Interviewer: The target is AP-1 complex subunit gamma-1 isoform X1 from Zeugodacus cucurbitae, possibly a single domain of it.

Target sequence: MDRNPQGPILTVLNKNDLLVQLVPVRRNDHLQIFMTTTNNSPTTLEEYICQAAVPRAFSLQMLSPSAMVLPPGGVITQELRVVSTSNAILRMRLRILYTVDGQLVVEQTEVTGFPDAALE

Starting nanobody: QVQLVESGGGLVQPGGSLRLSCAASGSTFNVVSRGWYRQAPGKQRELVAHIFRSGTTSYADSVKGRFTISRDNAKNTVYLQMNSLKPEDTAVYYCNELTSNYLTGNIWDLDALESWGQGTQVTVSS

A model of the two together, with the target as the first chain:
């Protein structure tokens, strides 16, 4: 039995040569989400952070990112875990922050298309 | 949960200087940055400066070279040194703290990861 069905890759940001993708994987007791942030620009991004919010029907845990500095061509990975307290459809708000040449950049987006996070 | 208290605002002549202070009480866990925003009458609140946990600083273009953000970790206090003040710097200045949500929780409003002071008035007289 496949215990780790992978959901579709969700592209949540593709702006300023920064690509952010989520790969949800259904587990027995939660939805595991692998986030990758890829810097396709020629500049180094610093002070990288992702903030996330889920509806009250869900509980979110965010693990630490692999790094907070993203050189050109670099990738940061970060894991999120979501548990549902209902049969509601998951949606997520993301805020991504970083600095480029001493200037703060803030991007916000809402993400849908997650597999069902409800547990049996 | 953190409480932020600003001080050091006041009336100053153009070309003068002021130093704002922002004392934080409560937990500093998961802090991403502390900083200053300002809001002039009839305008939207705008970013002035941030200091990140790493010590890295960021400034709005309008204040670069005139304002300096710094911190005293022992006093849990962030400062904004404002030099060469201009009438257009007149605003209410707000201290801000951003946190990460690396802890388990249920939040829907990303603004819950922000904490704000009550503001301190800075007036640069013409």
């Amino acid at each position: 039995m496949d215990r780790n069905p992978q959901g579709p890759i969700l592209t949540v940001l593709n702006k300023n040569d920064l690509l952010v993708q989520l790969v949800p994987v259904r587990r027995n007791d939660h939805l595991q989400i692998f986030m990758t942030t890829t810097n396709n620009s020629p500049t180094t991004l610093e002070e990288y952070i992702c903030q996330a919010a889920v509806p009250r029907a869900f509980s979110l845990q965010m693990l630490s990112p692999s790094a907070m500095v993203l050189p050109p061509g670099g990738v940061i990975t970060q894991e999120l875990r979501v548990v549902s307290t209902s049969n509601a459809i998951l949606r997520m708000r993301l805020r991504i922050l970083y600095t480029v040449d001493g200037q703060l950049v803030v991007e916000q987006t809402e993400v849908t298309g997650f597999p069902d996070a409800a547990l049996e | 949960q953190v409480q932020l208290v600003e001080s050091g605002g006041g009336l100053v002549q153009p070309g003068g200087s002021l130093r704002l202070s922002c004392a934080a009480s409560g937990s500093t866990f998961n802090v991403v940055s502390r900083g200053w925003y300002r809001q002039a009458p009839g305008k939207q609140r705008e970013l002035v400066a941030h200091i990140f946990r790493s010590g890295t600083t960021s400034y709005a273009d309008s204040v670069k070279g005139r304002f300096t953000i710094s911190r005293d970790n022992a006093k849990n206090t962030v400062y904004l040194q404002m030099n060469s003040l201009k009438p257009e710097d007149t605003a209410v200045y707000y201290c801000n703290e951003l946190t990460s949500n690396y802890l388990t929780g249920n939040i829907w409003d990303l603004d819950a990861l922000e904490s704000w002071g009550q503001g301190t008035q800075v007036t640069v007289s013409s």

Designer: All structures and binding effects discussed here are computed predictions, not measurements.

Interviewer: Numbering sequentially along each chain, the first trial is T99Y in the binder's CDR3. What happens?

Designer: It is predicted to bind better and becomes the working design. Threonine and tyrosine both hydrogen-bond to target Q51 through their backbone. Binder L113 gains a backbone bond to Q51 too, while a few other loop contacts disappear. The ring may help settle the loop, but the contacts give no clear explanation.

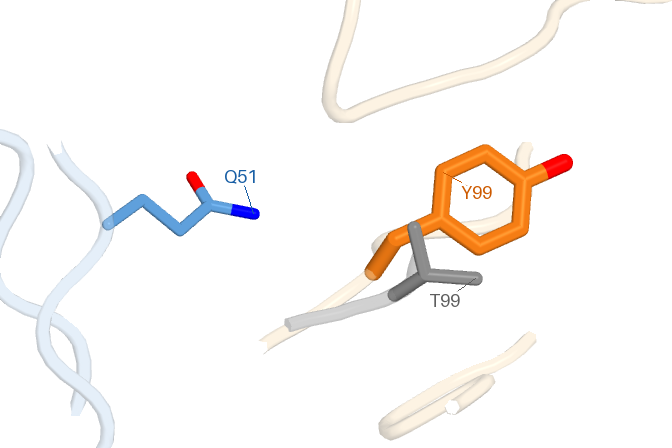
T99Y beside target Q51, with the old side chain gray, the new one orange and target residues blue. Here and below, any dashes link polar atoms that lie close in one sampled model; a bond that most other predictions lack is treated as absent in the text.

Interviewer: What about G105V, further along CDR3?

Designer: The predicted effect is neutral, so it is not kept. Glycine has no steady target contact, and valine adds a backbone hydrogen bond with target L60, apparently too little to matter.

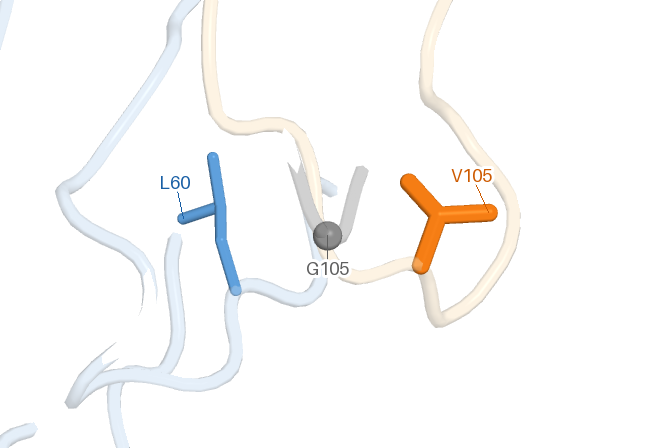
G105V near target L60, with the old binder laid onto the new pose.

Interviewer: How does L103G/L113Y, both in CDR3, fare?

Designer: The calculation favors it, and it becomes the working design. Binder L103 only grazes target L60, whereas glycine forms a backbone hydrogen bond with target M62. At binder 113, tyrosine gives up leucine's backbone bond to target Q51 but still packs there, extends onto A52 and hydrogen-bonds to the A52 backbone. Either substitution could be responsible.

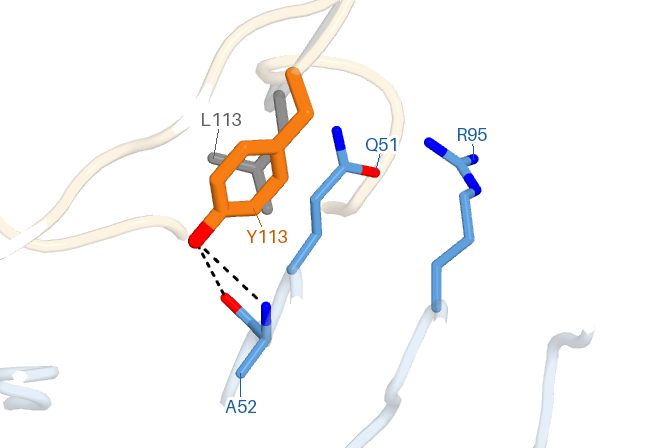
L113Y with target Q51, A52 and R95.

Interviewer: And Y113F, which removes that tyrosine's hydroxyl?

Designer: That is a predicted loss, so tyrosine stays. Phenylalanine packs on target Q51 and makes a backbone bond to it, but loses both the packing and the hydrogen bond at A52. Other loop contacts shift too, yet the likeliest reading is that the hydroxyl anchors the ring to the target's backbone.

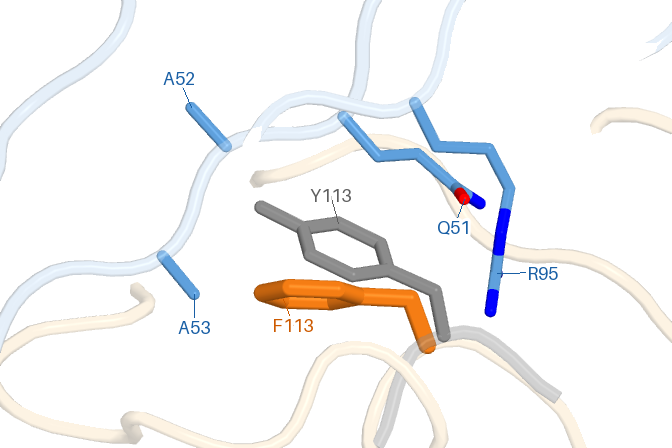
Y113F with target Q51, A52, A53 and R95.

Interviewer: What does S58V/G105T/I107T do, across CDR2 and CDR3?

Designer: It is predicted to stabilize the complex, and all three carry forward. Binder S58 hydrogen-bonds to the backbone of target G102 and L104; valine instead packs on target T99, G102 and Q103, which may suit a small nonpolar side chain. Binder T105 gains a backbone bond with target L60, T107 keeps isoleucine's backbone bond with target V54, and binder W108 adds its own to V54. The credit cannot be divided here.

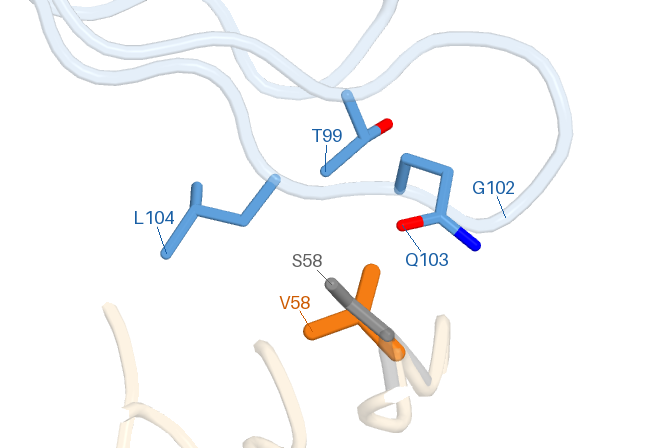
S58V with target T99, G102, Q103 and L104.

Interviewer: Then S54Y/L110F, in CDR2 and CDR3?

Designer: This pair is predicted to bind worse and is dropped. Tyrosine replaces serine's hydrogen bond to target E47 with a backbone bond and packing on E47 and M68. Phenylalanine keeps leucine's packing partners and adds target L94, but loses the backbone bond to target R95. The salt bridge from binder D111 to R95 also goes, as does the backbone bond that binder Y113 makes to target Q51 in this working design. The larger ring may displace its neighbors.

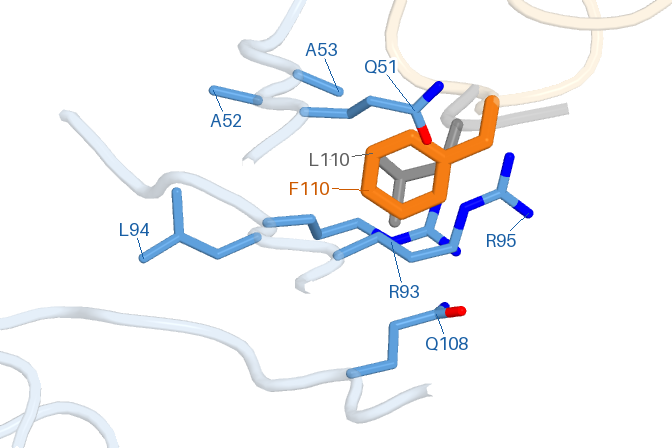
L110F among target Q51, A52, A53, R93, L94, R95 and Q108.

Interviewer: What comes of G103W/T105Y/Y113T, all in CDR3?

Designer: A large predicted loss, and none is kept. The bulky residues at binder 103 and 105 only brush the target, losing the backbone bonds with its M62 and L60. Binder T113 hydrogen-bonds to target Q51 and R95 but no longer reaches A52. Binder L110 and D111 also lose their bonds to R95. The damage is spread along the loop, with no single culprit established.

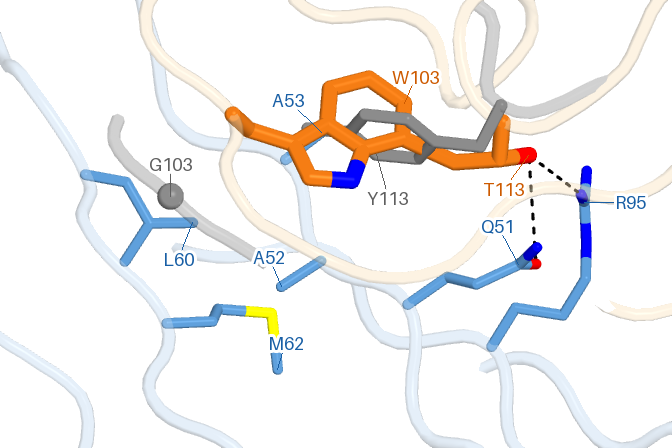
Y113T and G103W with target Q51, A52, A53, L60, M62 and R95.

Interviewer: How about T104R/E114Q in the same loop?

Designer: The calculation sees no real difference, and the working design stands. Arginine packs on target Q61, which threonine only skims. Glutamine gives up the salt bridge from binder E114 to target R95, so that bridge may be dispensable, unless arginine compensates.

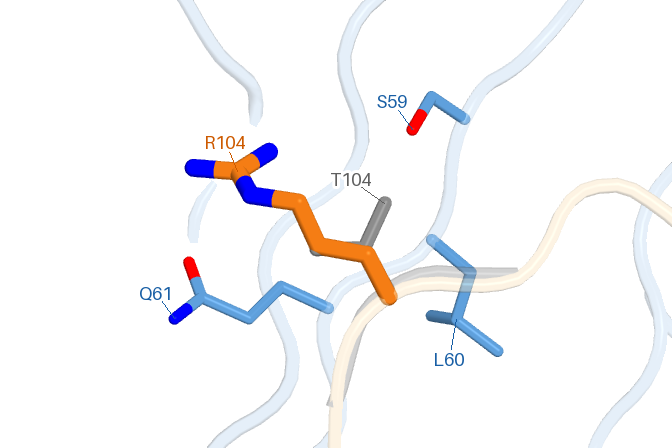
T104R with target S59, L60 and Q61.

Interviewer: And T57I/T104R/N106S, spanning CDR2 and CDR3?

Designer: Predicted binding is about the same, so they are set aside. Binder 57 has no steady target contact either way, and 104 stays at the fringe. Unlike the loosely placed asparagine, binder S106 packs on target L60 and makes a backbone bond with it, without a net benefit.

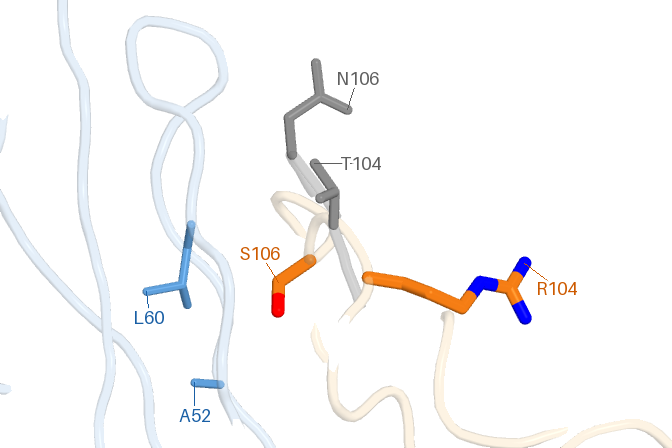
N106S and T104R with target A52 and L60, the old binder laid onto the new pose.

Interviewer: What does T104R do alone?

Designer: Its predicted effect is neutral, and threonine stays. Arginine again turns a glancing contact into packing on target Q61. Since that brings no gain, it probably is not masking a cost of E114Q in the earlier pair.

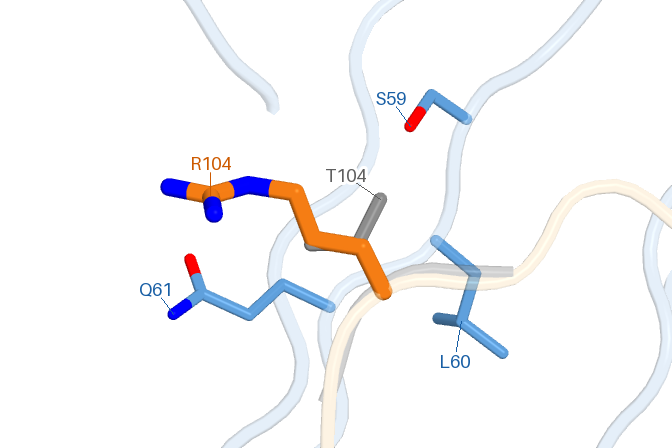
T104R beside target S59, L60 and Q61.

Interviewer: And T57I alone?

Designer: It is neither favored nor disfavored, and is not adopted. Neither side chain at this CDR2 position holds a target contact, so the added hydrophobic surface presumably has nothing to meet.

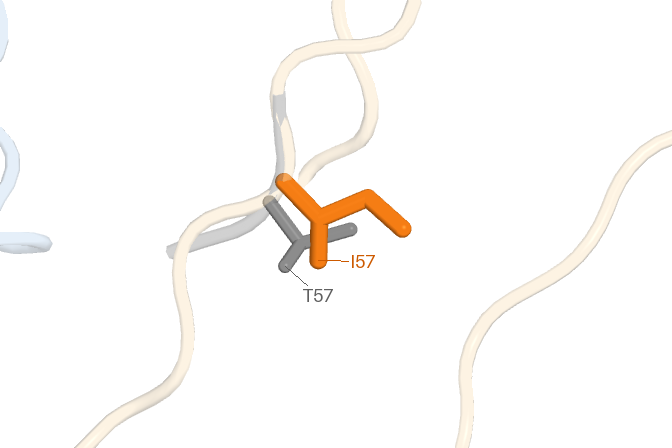
T57I, with no target residue close enough to be drawn.

Interviewer: What is the result of S54E/G103R/L110F, in CDR2 and CDR3?

Designer: It is predicted to destabilize the complex and is discarded. Glutamate packs on target E47 without serine's hydrogen bond, bringing like charges together. Binder R103 loses glycine's backbone bond with target M62. With F110, the same bonds vanish as before: binder 110 and D111 to target R95, and binder Y113 to target Q51. That repetition casts suspicion on phenylalanine, although both trials also replace binder S54.

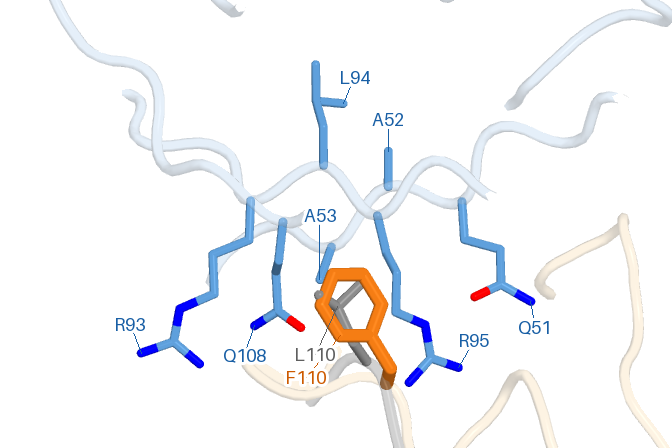
L110F with target Q51, A52, A53, R93, L94, R95 and Q108.

Interviewer: What about T107I, restoring the original CDR3 residue?

Designer: Predicted binding holds level, and threonine remains. Both residues make the backbone bond with target V54. Isoleucine adds packing on target A53, while binder W108 loses its A53 packing and V54 bond. This suggests the earlier triple's predicted gain owes more to S58V, G105T or their combination.

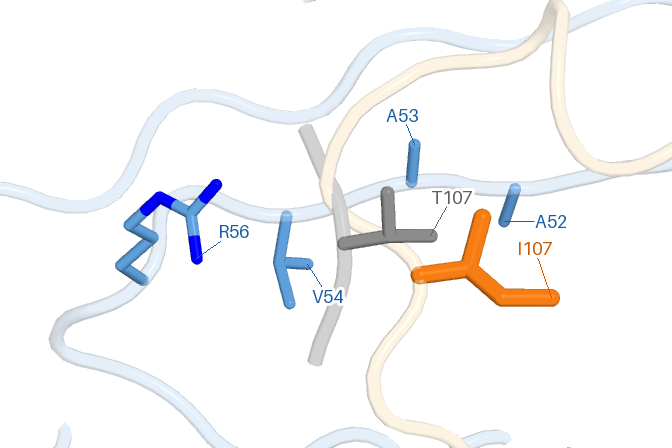
T107I with target A52, A53, V54 and R56.

Interviewer: How does G103Q in CDR3 compare?

Designer: There is no appreciable predicted change, so glycine stays. Glutamine loses the backbone bond with target M62 and lies loosely by target L60 and Q61. That bond seems optional, which points toward L113Y as the stronger part of L103G/L113Y.

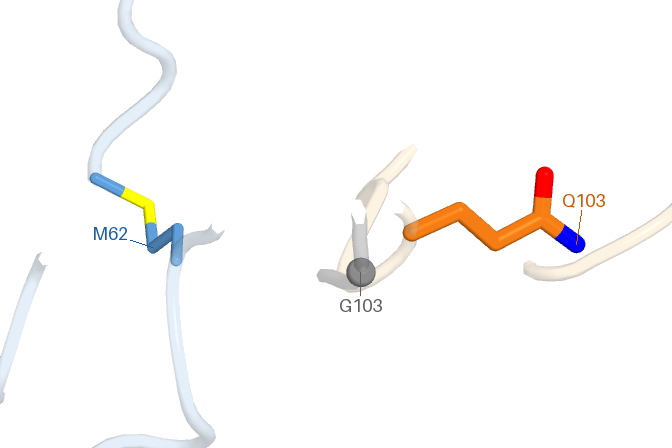
G103Q near target M62.

Interviewer: And the CDR3 pair Y99F/D111N?

Designer: The calculation rates it about equal, and it is not taken up. Binder F99 keeps the backbone bond to target Q51, so this hydroxyl appears unnecessary. Asparagine turns aspartate's salt bridge with target R95 into a hydrogen bond, suggesting a neutral polar partner can suffice there.

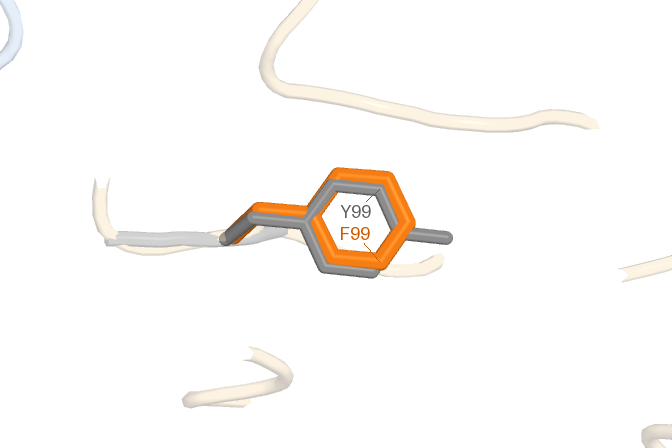
Y99F, with no target residue near enough to be drawn.

Interviewer: What happens with Y102R/T104A, also in CDR3?

Designer: Neither a gain nor a loss is predicted, and the working design is unchanged. Arginine abandons tyrosine's packing on target S64 and P65, while alanine, like threonine, hardly meets the target. Binder G103 loses its bond with target M62, but binder N101 packs there, perhaps compensating.

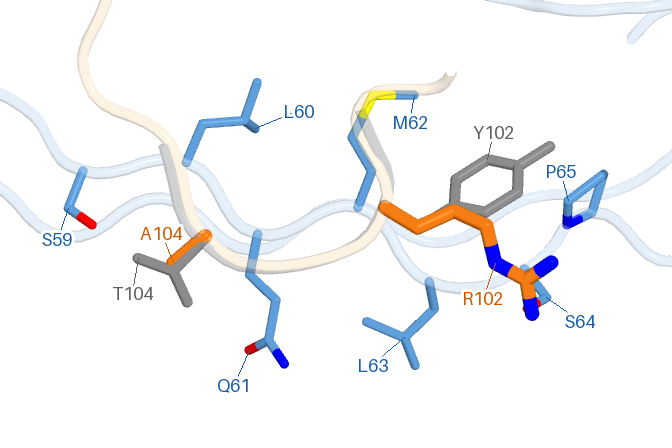
Y102R and T104A along target S59 through P65.

Interviewer: And Y102F?

Designer: The predicted effect is again neutral, so tyrosine is retained. Phenylalanine packs on the same target residues, S64 and P65, a contact that apparently needs no hydroxyl.

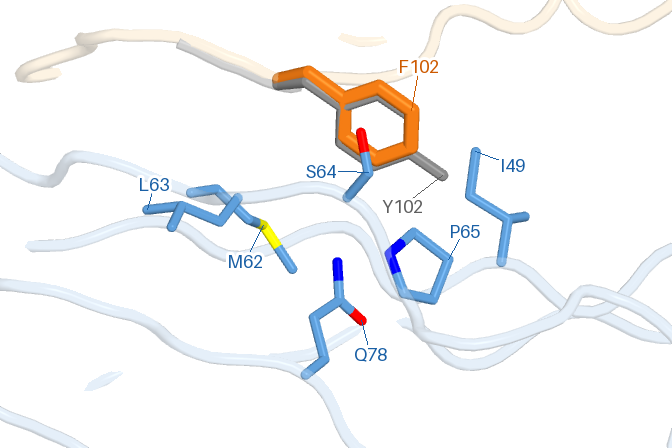
Y102F with target I49, M62, L63, S64, P65 and Q78.

Interviewer: What does G103F do?

Designer: It is predicted to bind about as well, and is not kept. The ring only grazes target L60, Q61 and M62, and the backbone bond with M62 is lost. Bulk at binder 103 can thus be tolerated, so size there alone is unlikely to explain the losses in trials containing tryptophan or arginine at that position.

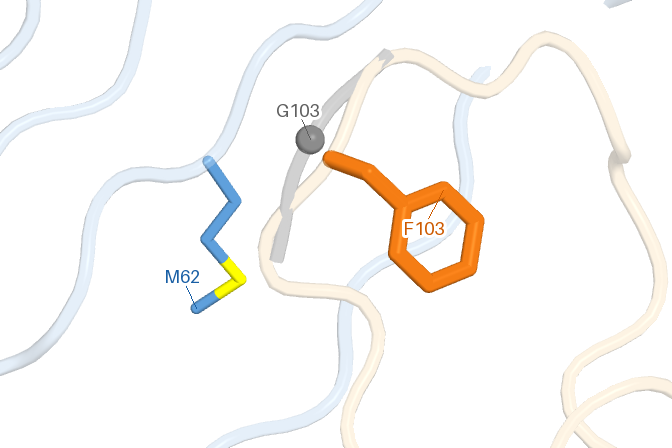
G103F near target M62.

Interviewer: Which design is best overall?

Designer: The one carrying S58V/T99Y/L103G/G105T/I107T/L113Y. It is predicted to bind far better than the start, with a confidently modelled interface.

Final sequence: QVQLVESGGGLVQPGGSLRLSCAASGSTFNVVSRGWYRQAPGKQRELVAHIFRSGTTVYADSVKGRFTISRDNAKNTVYLQMNSLKPEDTAVYYCNELYSNYGTTNTWDLDAYESWGQGTQVTVSS

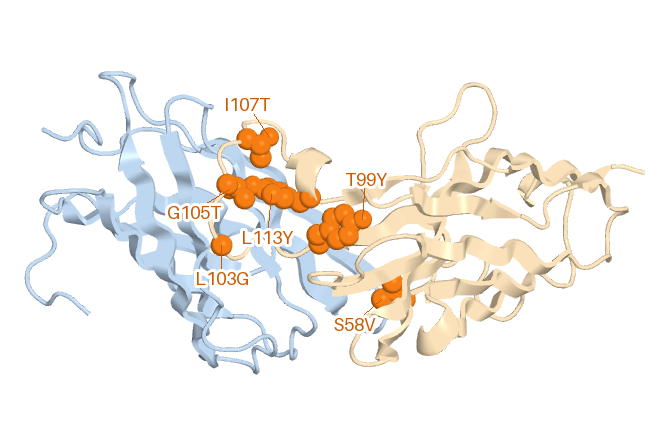
The final complex, target pale blue and binder pale orange, with side chains that differ from the start as orange spheres.

Interviewer: What does this target want from a binder?

Designer: The predictions favor a CDR3 that lies along target Q51 to V54, making backbone bonds and reaching R93 and R95. The clearest side-chain preferences are an aromatic at binder 99 and tyrosine at 113, whose hydroxyl appears to hold the backbone of target A52. Binder W108 and L110 supply broad packing, though tryptophan is never varied. Aspartate or asparagine at binder 111 gives target R95 a polar partner.

In CDR2, the favored design has a small hydrogen-bonding serine at 54 facing target E47, and valine at 58 against target T99, G102 and Q103. That valine arrives together with binder T105, whose backbone pairs with target L60. Binder 57, 102, 103, 104, 107 and 114 tolerate some variation without a predicted gain.

The calculation disfavors removing the hydroxyl at binder 113, pairing phenylalanine at 110 with a larger residue at 54, and combining bulky aromatics at 103 and 105 with a shortened 113. Each of these disturbs the loop's bonds to target Q51, A52 or R95, and extra packing elsewhere does not make up for it.